Side-chain substitutions in a minibinder directed at arsenate reductase ArsC

The target is the arsenate reductase ArsC from Clostridia, or possibly one domain of it, with the sequence: MKIGYICIGNSCRSQMAEGLTNALENTDIEVYSAGTHPTMQVNPKAVKVMEEIGLDISMYRPKKLENIPDLDIVVTMGCGVECPMKLARYRIDWQIDDPVGKDIDFFRNTRNEIKNKVLDLLKQIEEGKYA

The starting design is a helical minibinder of 91 residues: SSRRRRLLRELKFRMLDIKVGVLDENEGAEEDPDVKKLFRIVGRAFINEDALRRLGEDLKRTIAEVPASEPAHKAAQKMLAEYEAYLREAQ

Predicted structure:
């Protein structure tokens, strides 16, 4: 199964979601992330707040949508439902506020919100929702 | 081993919840050296089978070495309880 997390910059929300999914899942789930307009690097505040809970995303790199495979599940972070990857079997929009330009506490809240949504998604997959 | 994979994922979920709770309940704990060390120990256990096997001993060491009033001591107690429950269910 292939899951992809998509936001505009692929520097904060989608990278944290990829990192949390990698930490929590060690089965046949392949996880990717990408941006519609990717930045040059992962946002340093995203790296910091993930490090606070013991997860290392410092080596992650923003990617374009064309650089990831077709997906089974695409998750968008609030950029709307106009995801250009029409070949995904399932589309989910989490509508998570963009933390770019906000302080470290805003990033911590975003991390915690994404953690809970990743947990719920992985439980739903285990229960057969996206079979 | 599908059951074992599910149990391990659930243990990881509970460990992340404990980490977030410690940081939320204790202002500045993200800079506490004992909290940082504890979180690294648990994080290694997520990706290394030998570290996972030793996790119970590492948590007990944290409990023994860190004063009972400190956030890292209380967190390690909660983590040890979850780890021991995982071991009992995984057999």
């Amino acid at each position: 199964m292939k899951i992809g997390y998509i936001c505009i910059g692929n520097s904060c929300r989608s990278q944290m979601a990829e990192g949390l999914t990698n930490a929590l899942e060690n089965t046949d789930i392949e996880v990717y992330s990408a941006g519609t307009h990717p930045t040059m690097q992962v946002n340093p505040k995203a790296v910091k707040v993930m490090e606070e809970i013991g997860l290392d995303i410092s080596m992650y790199r923003p990617k374009k949508l064309e650089n990831i495979p077709d997906l089974d599940i695409v998750v968008t972070m609030g950029c709307g439902v106009e995801c250009p990857m029409k070949l995904a079997r399932y589309r989910i929009d989490w509508q998570i506020d963009d933390p770019v330009g906000k302080d470290i506490d805003f990033f911590r809240n975003t991390r915690n919100e994404i953690k809970n949504k990743v947990l719920d998604l992985l439980k739903q997959i285990e229960e057969g929702k996206y079979a | 081993s599908s059951r074992r994979r599910r149990l391990l994922r659930e243990l990881k979920f509970r460990m992340l919840d404990i980490k977030v709770g410690v940081l939320d309940e204790n202002e500045g704990a993200e800079e506490d050296p004992d909290v940082k060390k504890l979180f690294r120990i648990v994080g290694r256990a997520f990706i290394n089978e030998d570290a996972l096997r030793r996790l119970g001993e590492d948590l007990k060491r944290t409990i023994a070495e860190v004063p009972a009033s400190e956030p890292a001591h209380k967190a390690a107690q909660k983590m040890l309880a979850e780890y021991e429950a995982y071991l009992r269910e995984a057999q």

The site on the target combines hydrophobic helical residues, including Ala23, Leu24, Ile53, Leu119 and Leu122, with charged ones such as Lys48, Glu52, Arg108, Lys115 and Glu126. The binder lays its first helix across this surface, and the following loop reaches the target's Lys48 and Arg108. All structures and outcomes described here are computed, and none has been tested by experiment. Substitutions always refer to the binder, and each design is compared with the parent sequence, meaning the best obtained up to that point.

The first design carries L52F, and predicted affinity increases. Position 52 lies in the binder's third helix, where neither leucine nor phenylalanine keeps a steady contact with the target. The larger ring may improve the binder's internal packing, but the contacts offer no explanation. L52F is carried into the parent sequence.

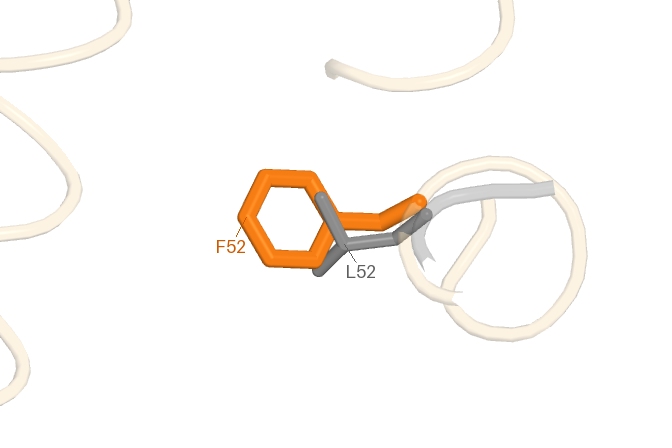
L52F, with no target residue near enough to draw; in the close-ups the old side chain is gray, the new one orange and target residues blue. The close-ups each come from a single predicted structure, whose polar contacts are dashed; the description keeps to bonds found in a majority of the models.

The substitution F46L, in the second helix, is expected to reduce affinity. The binder's Phe46 rests against the target's Ala23, a contact that leucine does not maintain, and the hydrogen bond from binder Lys12 to the Ala23 backbone also disappears. Alanine offers only a methyl group, so reaching it from here probably takes a large side chain. Phe46 is retained.

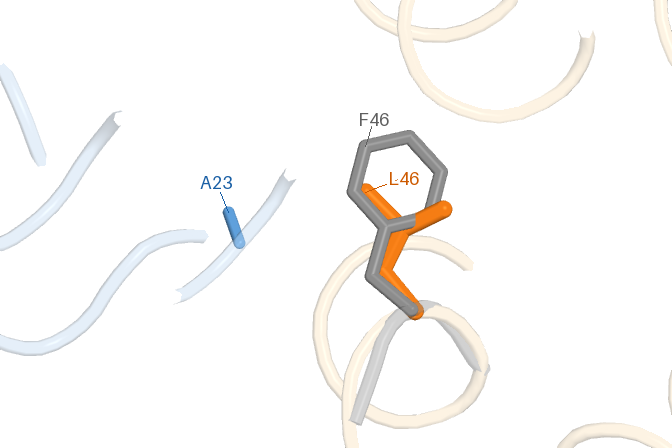
F46L beside the target's Ala23.

With Q77E, predicted affinity is essentially unchanged. Neither residue engages the target from this position in the fourth helix, so the added negative charge has no evident partner. The parent sequence stays as it is.

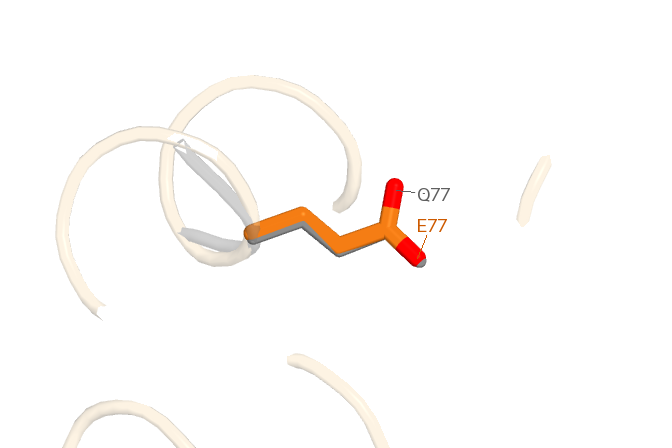
The site of Q77E, with no target residue within drawing range.

V20G is predicted to be severely damaging. In the parent sequence, Val20 of the first helix packs against the target's Asn112 and Lys115, whereas the glycine design cannot be placed reliably on the target. Glycine removes the packing surface and also tends to destabilize helices, and either could account for the loss. The design is discarded.

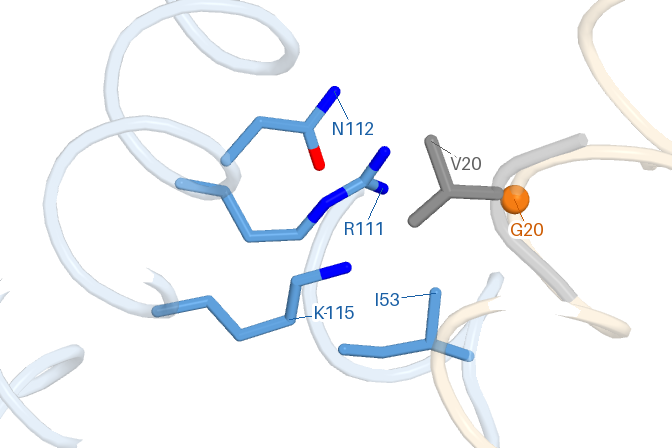
V20G among target residues Ile53, Arg111, Asn112 and Lys115.

The next design combines K12L with E31Q, and predicted affinity decreases sharply. The binder's Lys12, in the first helix, ordinarily donates a hydrogen bond to the backbone of target Ala23 and lies against Leu24, while Glu31 in the loop forms a salt bridge with target Lys48. Leucine cannot donate that bond, and glutamine has no charge. No dependable binding arrangement emerges, but the loss cannot be assigned to either substitution, and neither is kept.

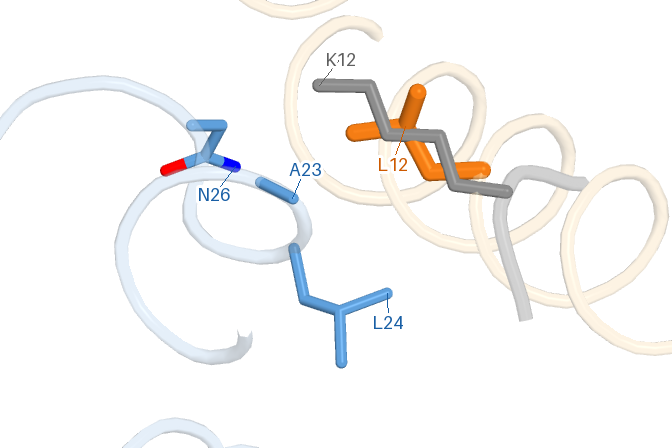
K12L near the target's Ala23, Leu24 and Asn26.

R9K is computed to be strongly unfavorable. From the first helix, Arg9 packs against the target's Leu119, Leu122 and Glu126 and forms a salt bridge with the last of these. With lysine, the binder's position becomes uncertain. Because the charge is preserved, the result suggests that arginine's longer reach and flat guanidinium group matter in spanning the leucines and the carboxylate. Arg9 stays.

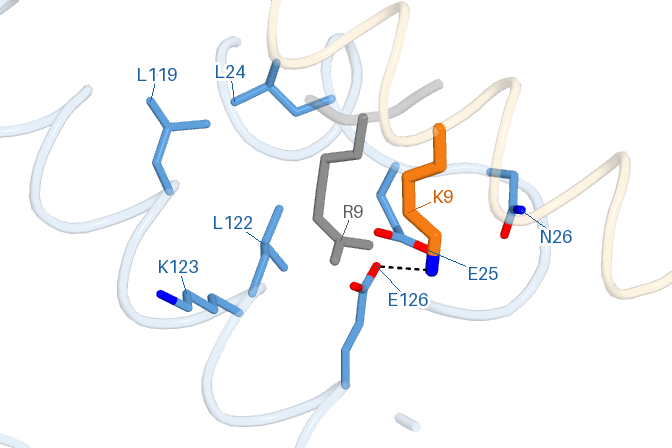
R9K with nearby target residues, including Leu119, Leu122 and Glu126.

Together, S2R and D17N are predicted to be tolerated, without a clear gain. Both lie in the first helix. Position 2 only grazes the target's Glu126, as serine or as arginine. At position 17, the salt bridge from aspartate to target Lys115 becomes a hydrogen bond from asparagine, whose amide oxygen can still accept a proton donor. The pair is not adopted.

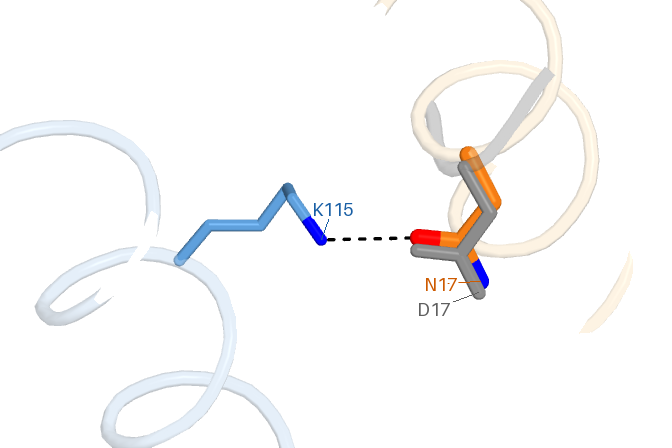
D17N next to the target's Lys115.

S2R alone also has little predicted effect. Arg2 remains at the margin of target Glu126, and a new contact between binder Arg5 and target Thr27 brings no evident benefit. Comparison with the preceding design implies that D17N is itself close to neutral, so a polar partner for Lys115 may suffice. The parent sequence is unchanged.

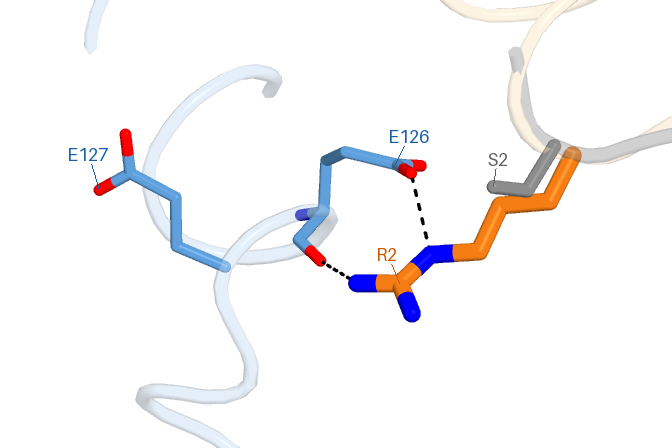
S2R near the target's Glu126 and Glu127.

For L8K with E70R, the predicted effect is strongly negative. Leu8, in the first helix, only brushes the target's Asn26, and lysine makes no lasting contact. Position 70 is in a loop and engages the target in neither form. Elsewhere, however, binder Arg9 loses its packing with target Leu122, Phe39 with Ile53, and Phe46 with Ala23. This pattern suggests a shift in the binder's fold or seating, perhaps from the added positive charge, although the responsible substitution is unknown. Both are dropped.

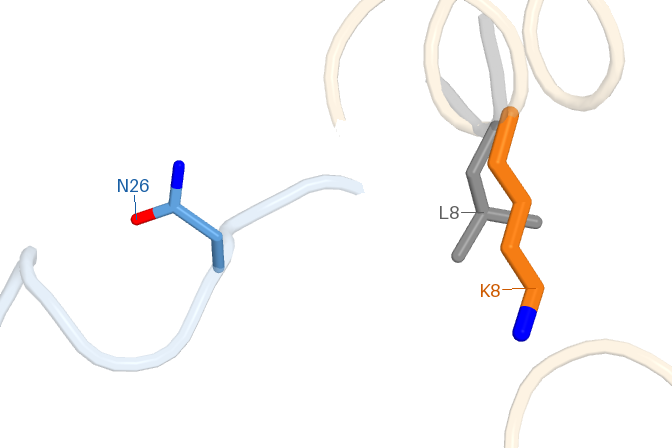
L8K beside the target's Asn26.

R6D and L23Y in combination are expected to reduce affinity greatly. In the parent sequence, Arg6 lies against the target's Glu126 and Leu23 against its Glu52, toward opposite ends of the first helix. The new design has no well-defined placement. Aspartate could be repelled by Glu126, and tyrosine could be too bulky for the space beside Glu52, but the two effects cannot be separated. Neither substitution is carried forward.

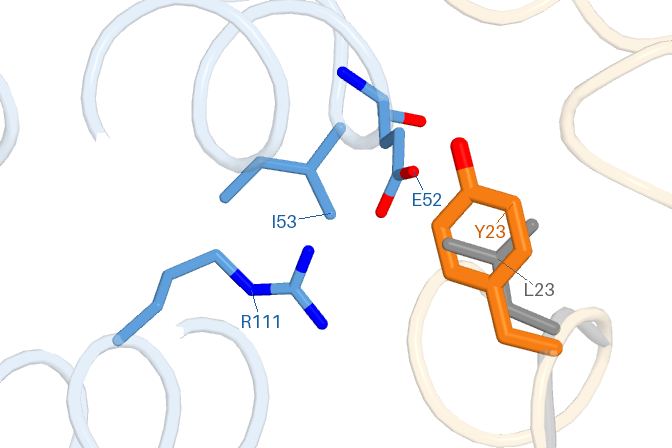
L23Y laid onto the earlier design's pose, with target residues Glu52, Ile53 and Arg111.

Under R6H, predicted affinity decreases. Histidine still packs against the target's Glu126 and even forms a hydrogen bond to it, but binder Phe46 loses contact with target Ala23. A long, positively charged side chain may suit this acidic neighbor better than a shorter, mostly neutral one, which would also fit the design containing R6D. Arg6 is kept.

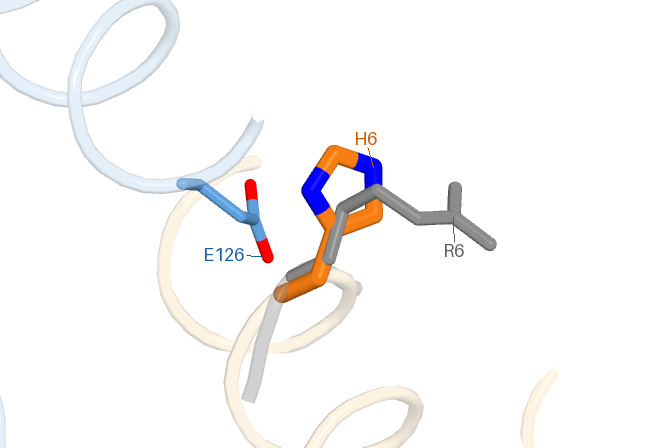
R6H against the target's Glu126.

The pairing of L16S with E31D is computed to be highly unfavorable. Leu16, midway along the first helix, packs against the target's Leu24 and Lys115, and binder Glu31 pairs with target Lys48. Serine gives up most of the hydrophobic surface, while aspartate keeps the charge on a shorter arm. Either could explain why the modelled complex is no longer trustworthy, and the design is set aside.

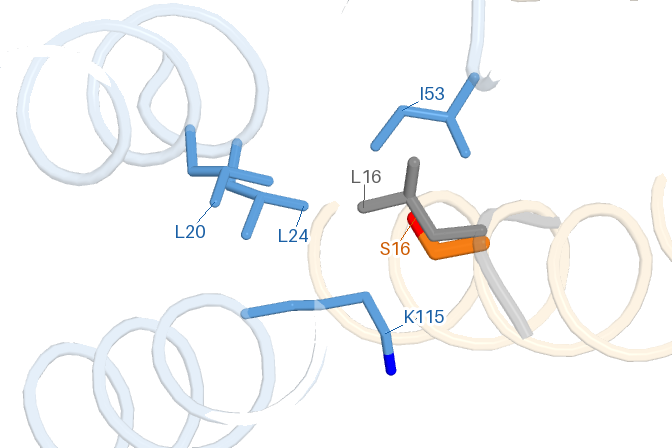
L16S superimposed on the earlier design's pose, with the target's Leu20, Leu24, Ile53 and Lys115.

L16F on its own causes a large decrease in predicted affinity. The packing of Leu16 against target Leu24 and Lys115 gives way to an uncertain binding mode, even though phenylalanine is also hydrophobic. Taken with the serine design, this suggests a space that fits leucine closely and may accept neither a rigid ring nor a small polar group. Leu16 remains.

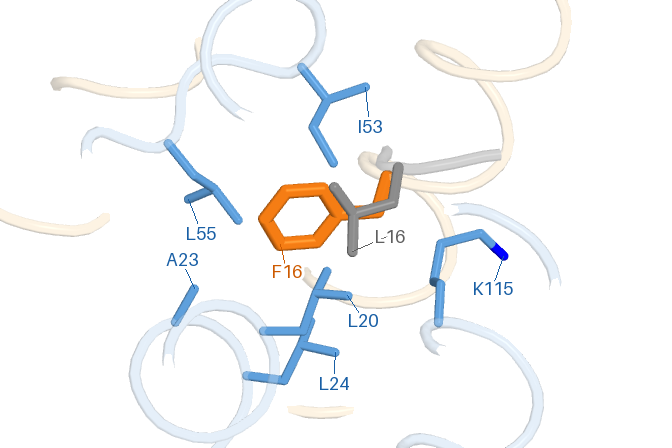
L16F surrounded by target residues including Leu20, Leu24, Ile53 and Lys115.

When V20I accompanies F46L, the predicted effect is negative. Isoleucine preserves valine's packing against the target's Asn112 and Lys115, and binder Leu16 gains a contact with target Ile53. As with F46L alone, both position 46 and Lys12 lose their contacts with target Ala23. F46L is therefore the likely cause, and isoleucine at position 20 appears acceptable without compensating for it. The parent sequence stands.

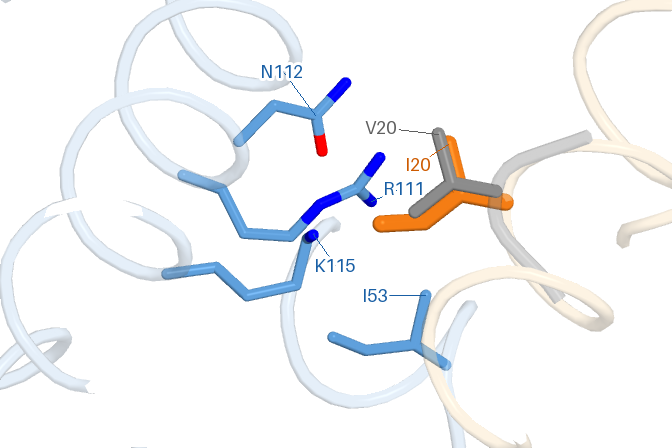
V20I with the target's Ile53, Arg111, Asn112 and Lys115.

L23I is predicted to be very damaging. Isoleucine still touches the target's Glu52, and binder Asp24 gains a salt bridge to target Arg111 and a hydrogen bond to Asn112. However, binder Lys12 and Lys19 lose their hydrogen bonds to the backbones of target Ala23 and Ile53, and Val20 parts from Asn112. Branching closer to the backbone may shift the helix, and a need for leucine's particular shape would also fit the tyrosine design. Leu23 is retained.

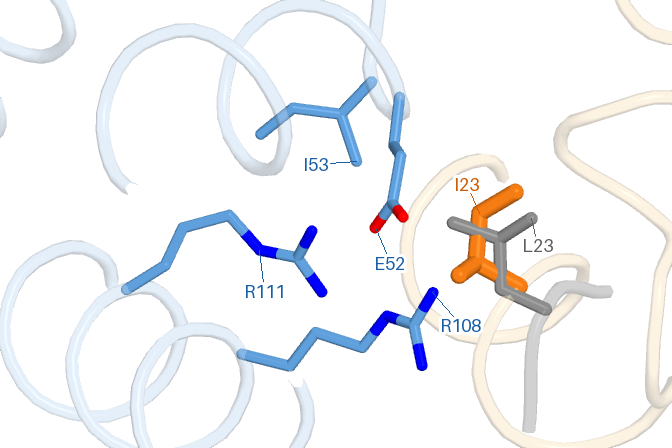
L23I near target residues Glu52, Ile53, Arg108 and Arg111.

K19M together with E49P is expected to enhance affinity. In the first helix, Met19 gives up lysine's hydrogen bond to the backbone of target Ile53 but still packs against that residue, plausibly a good match for an uncharged, flexible side chain. Position 49, in the third helix, has no steady target contact as glutamate or proline. Binder Arg5 also gains packing against target Thr27, and Arg9 a salt bridge to Glu25. Neither substitution can be credited individually, and both are carried forward.

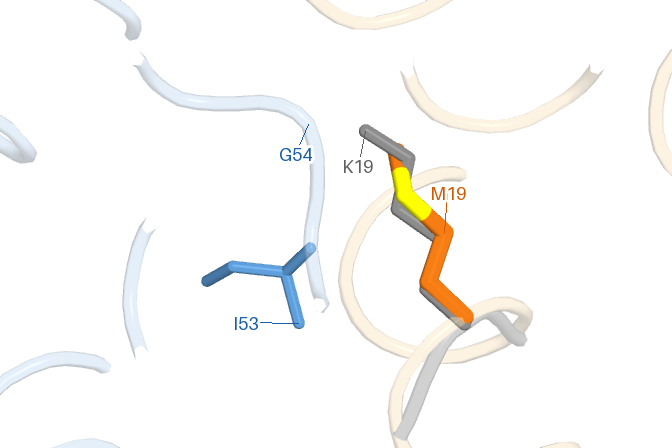
K19M beside the target's Ile53 and Gly54.

The best design overall thus contains K19M, E49P and L52F. Its interface is modelled with confidence, and its predicted affinity is far higher than that of the starting design. Its sequence is: SSRRRRLLRELKFRMLDIMVGVLDENEGAEEDPDVKKLFRIVGRAFINPDAFRRLGEDLKRTIAEVPASEPAHKAAQKMLAEYEAYLREAQ

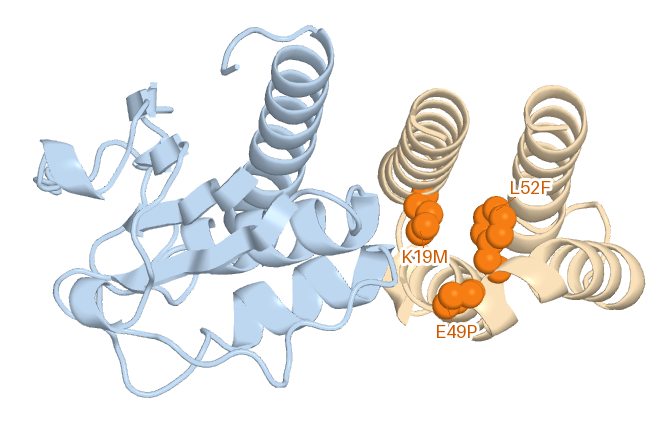
The final complex, with the target pale blue, the binder pale orange and the side chains that differ from the start as orange spheres.

For this target, the predictions favor a helix with closely fitted aliphatic side chains: leucine at position 16 against the target's Leu24, Ile53 and Lys115, valine or perhaps isoleucine at 20 against Asn112 and Lys115, and leucine at 23 against Glu52. Methionine at 19 is compatible with target Ile53. From the second helix, a large aromatic residue at 46 is preferred for reaching target Ala23, and Phe39 adds cover over Ile53. Phenylalanine is also favored at 52, apparently for indirect reasons.

Around this core, the predictions favor arginine at binder positions 6 and 9, facing the target's Glu126, and accept aspartate or asparagine at 17 opposite Lys115. Binder Lys12 and Glu31 are prudent to keep for their bonds to the target's Ala23 backbone and Lys48, although neither was varied alone. The changes to avoid, on these predictions, are glycine at 20, an aromatic ring at 16, and the seemingly conservative exchanges R9K, L23I and F46L, which preserve charge or hydrophobicity but alter shape.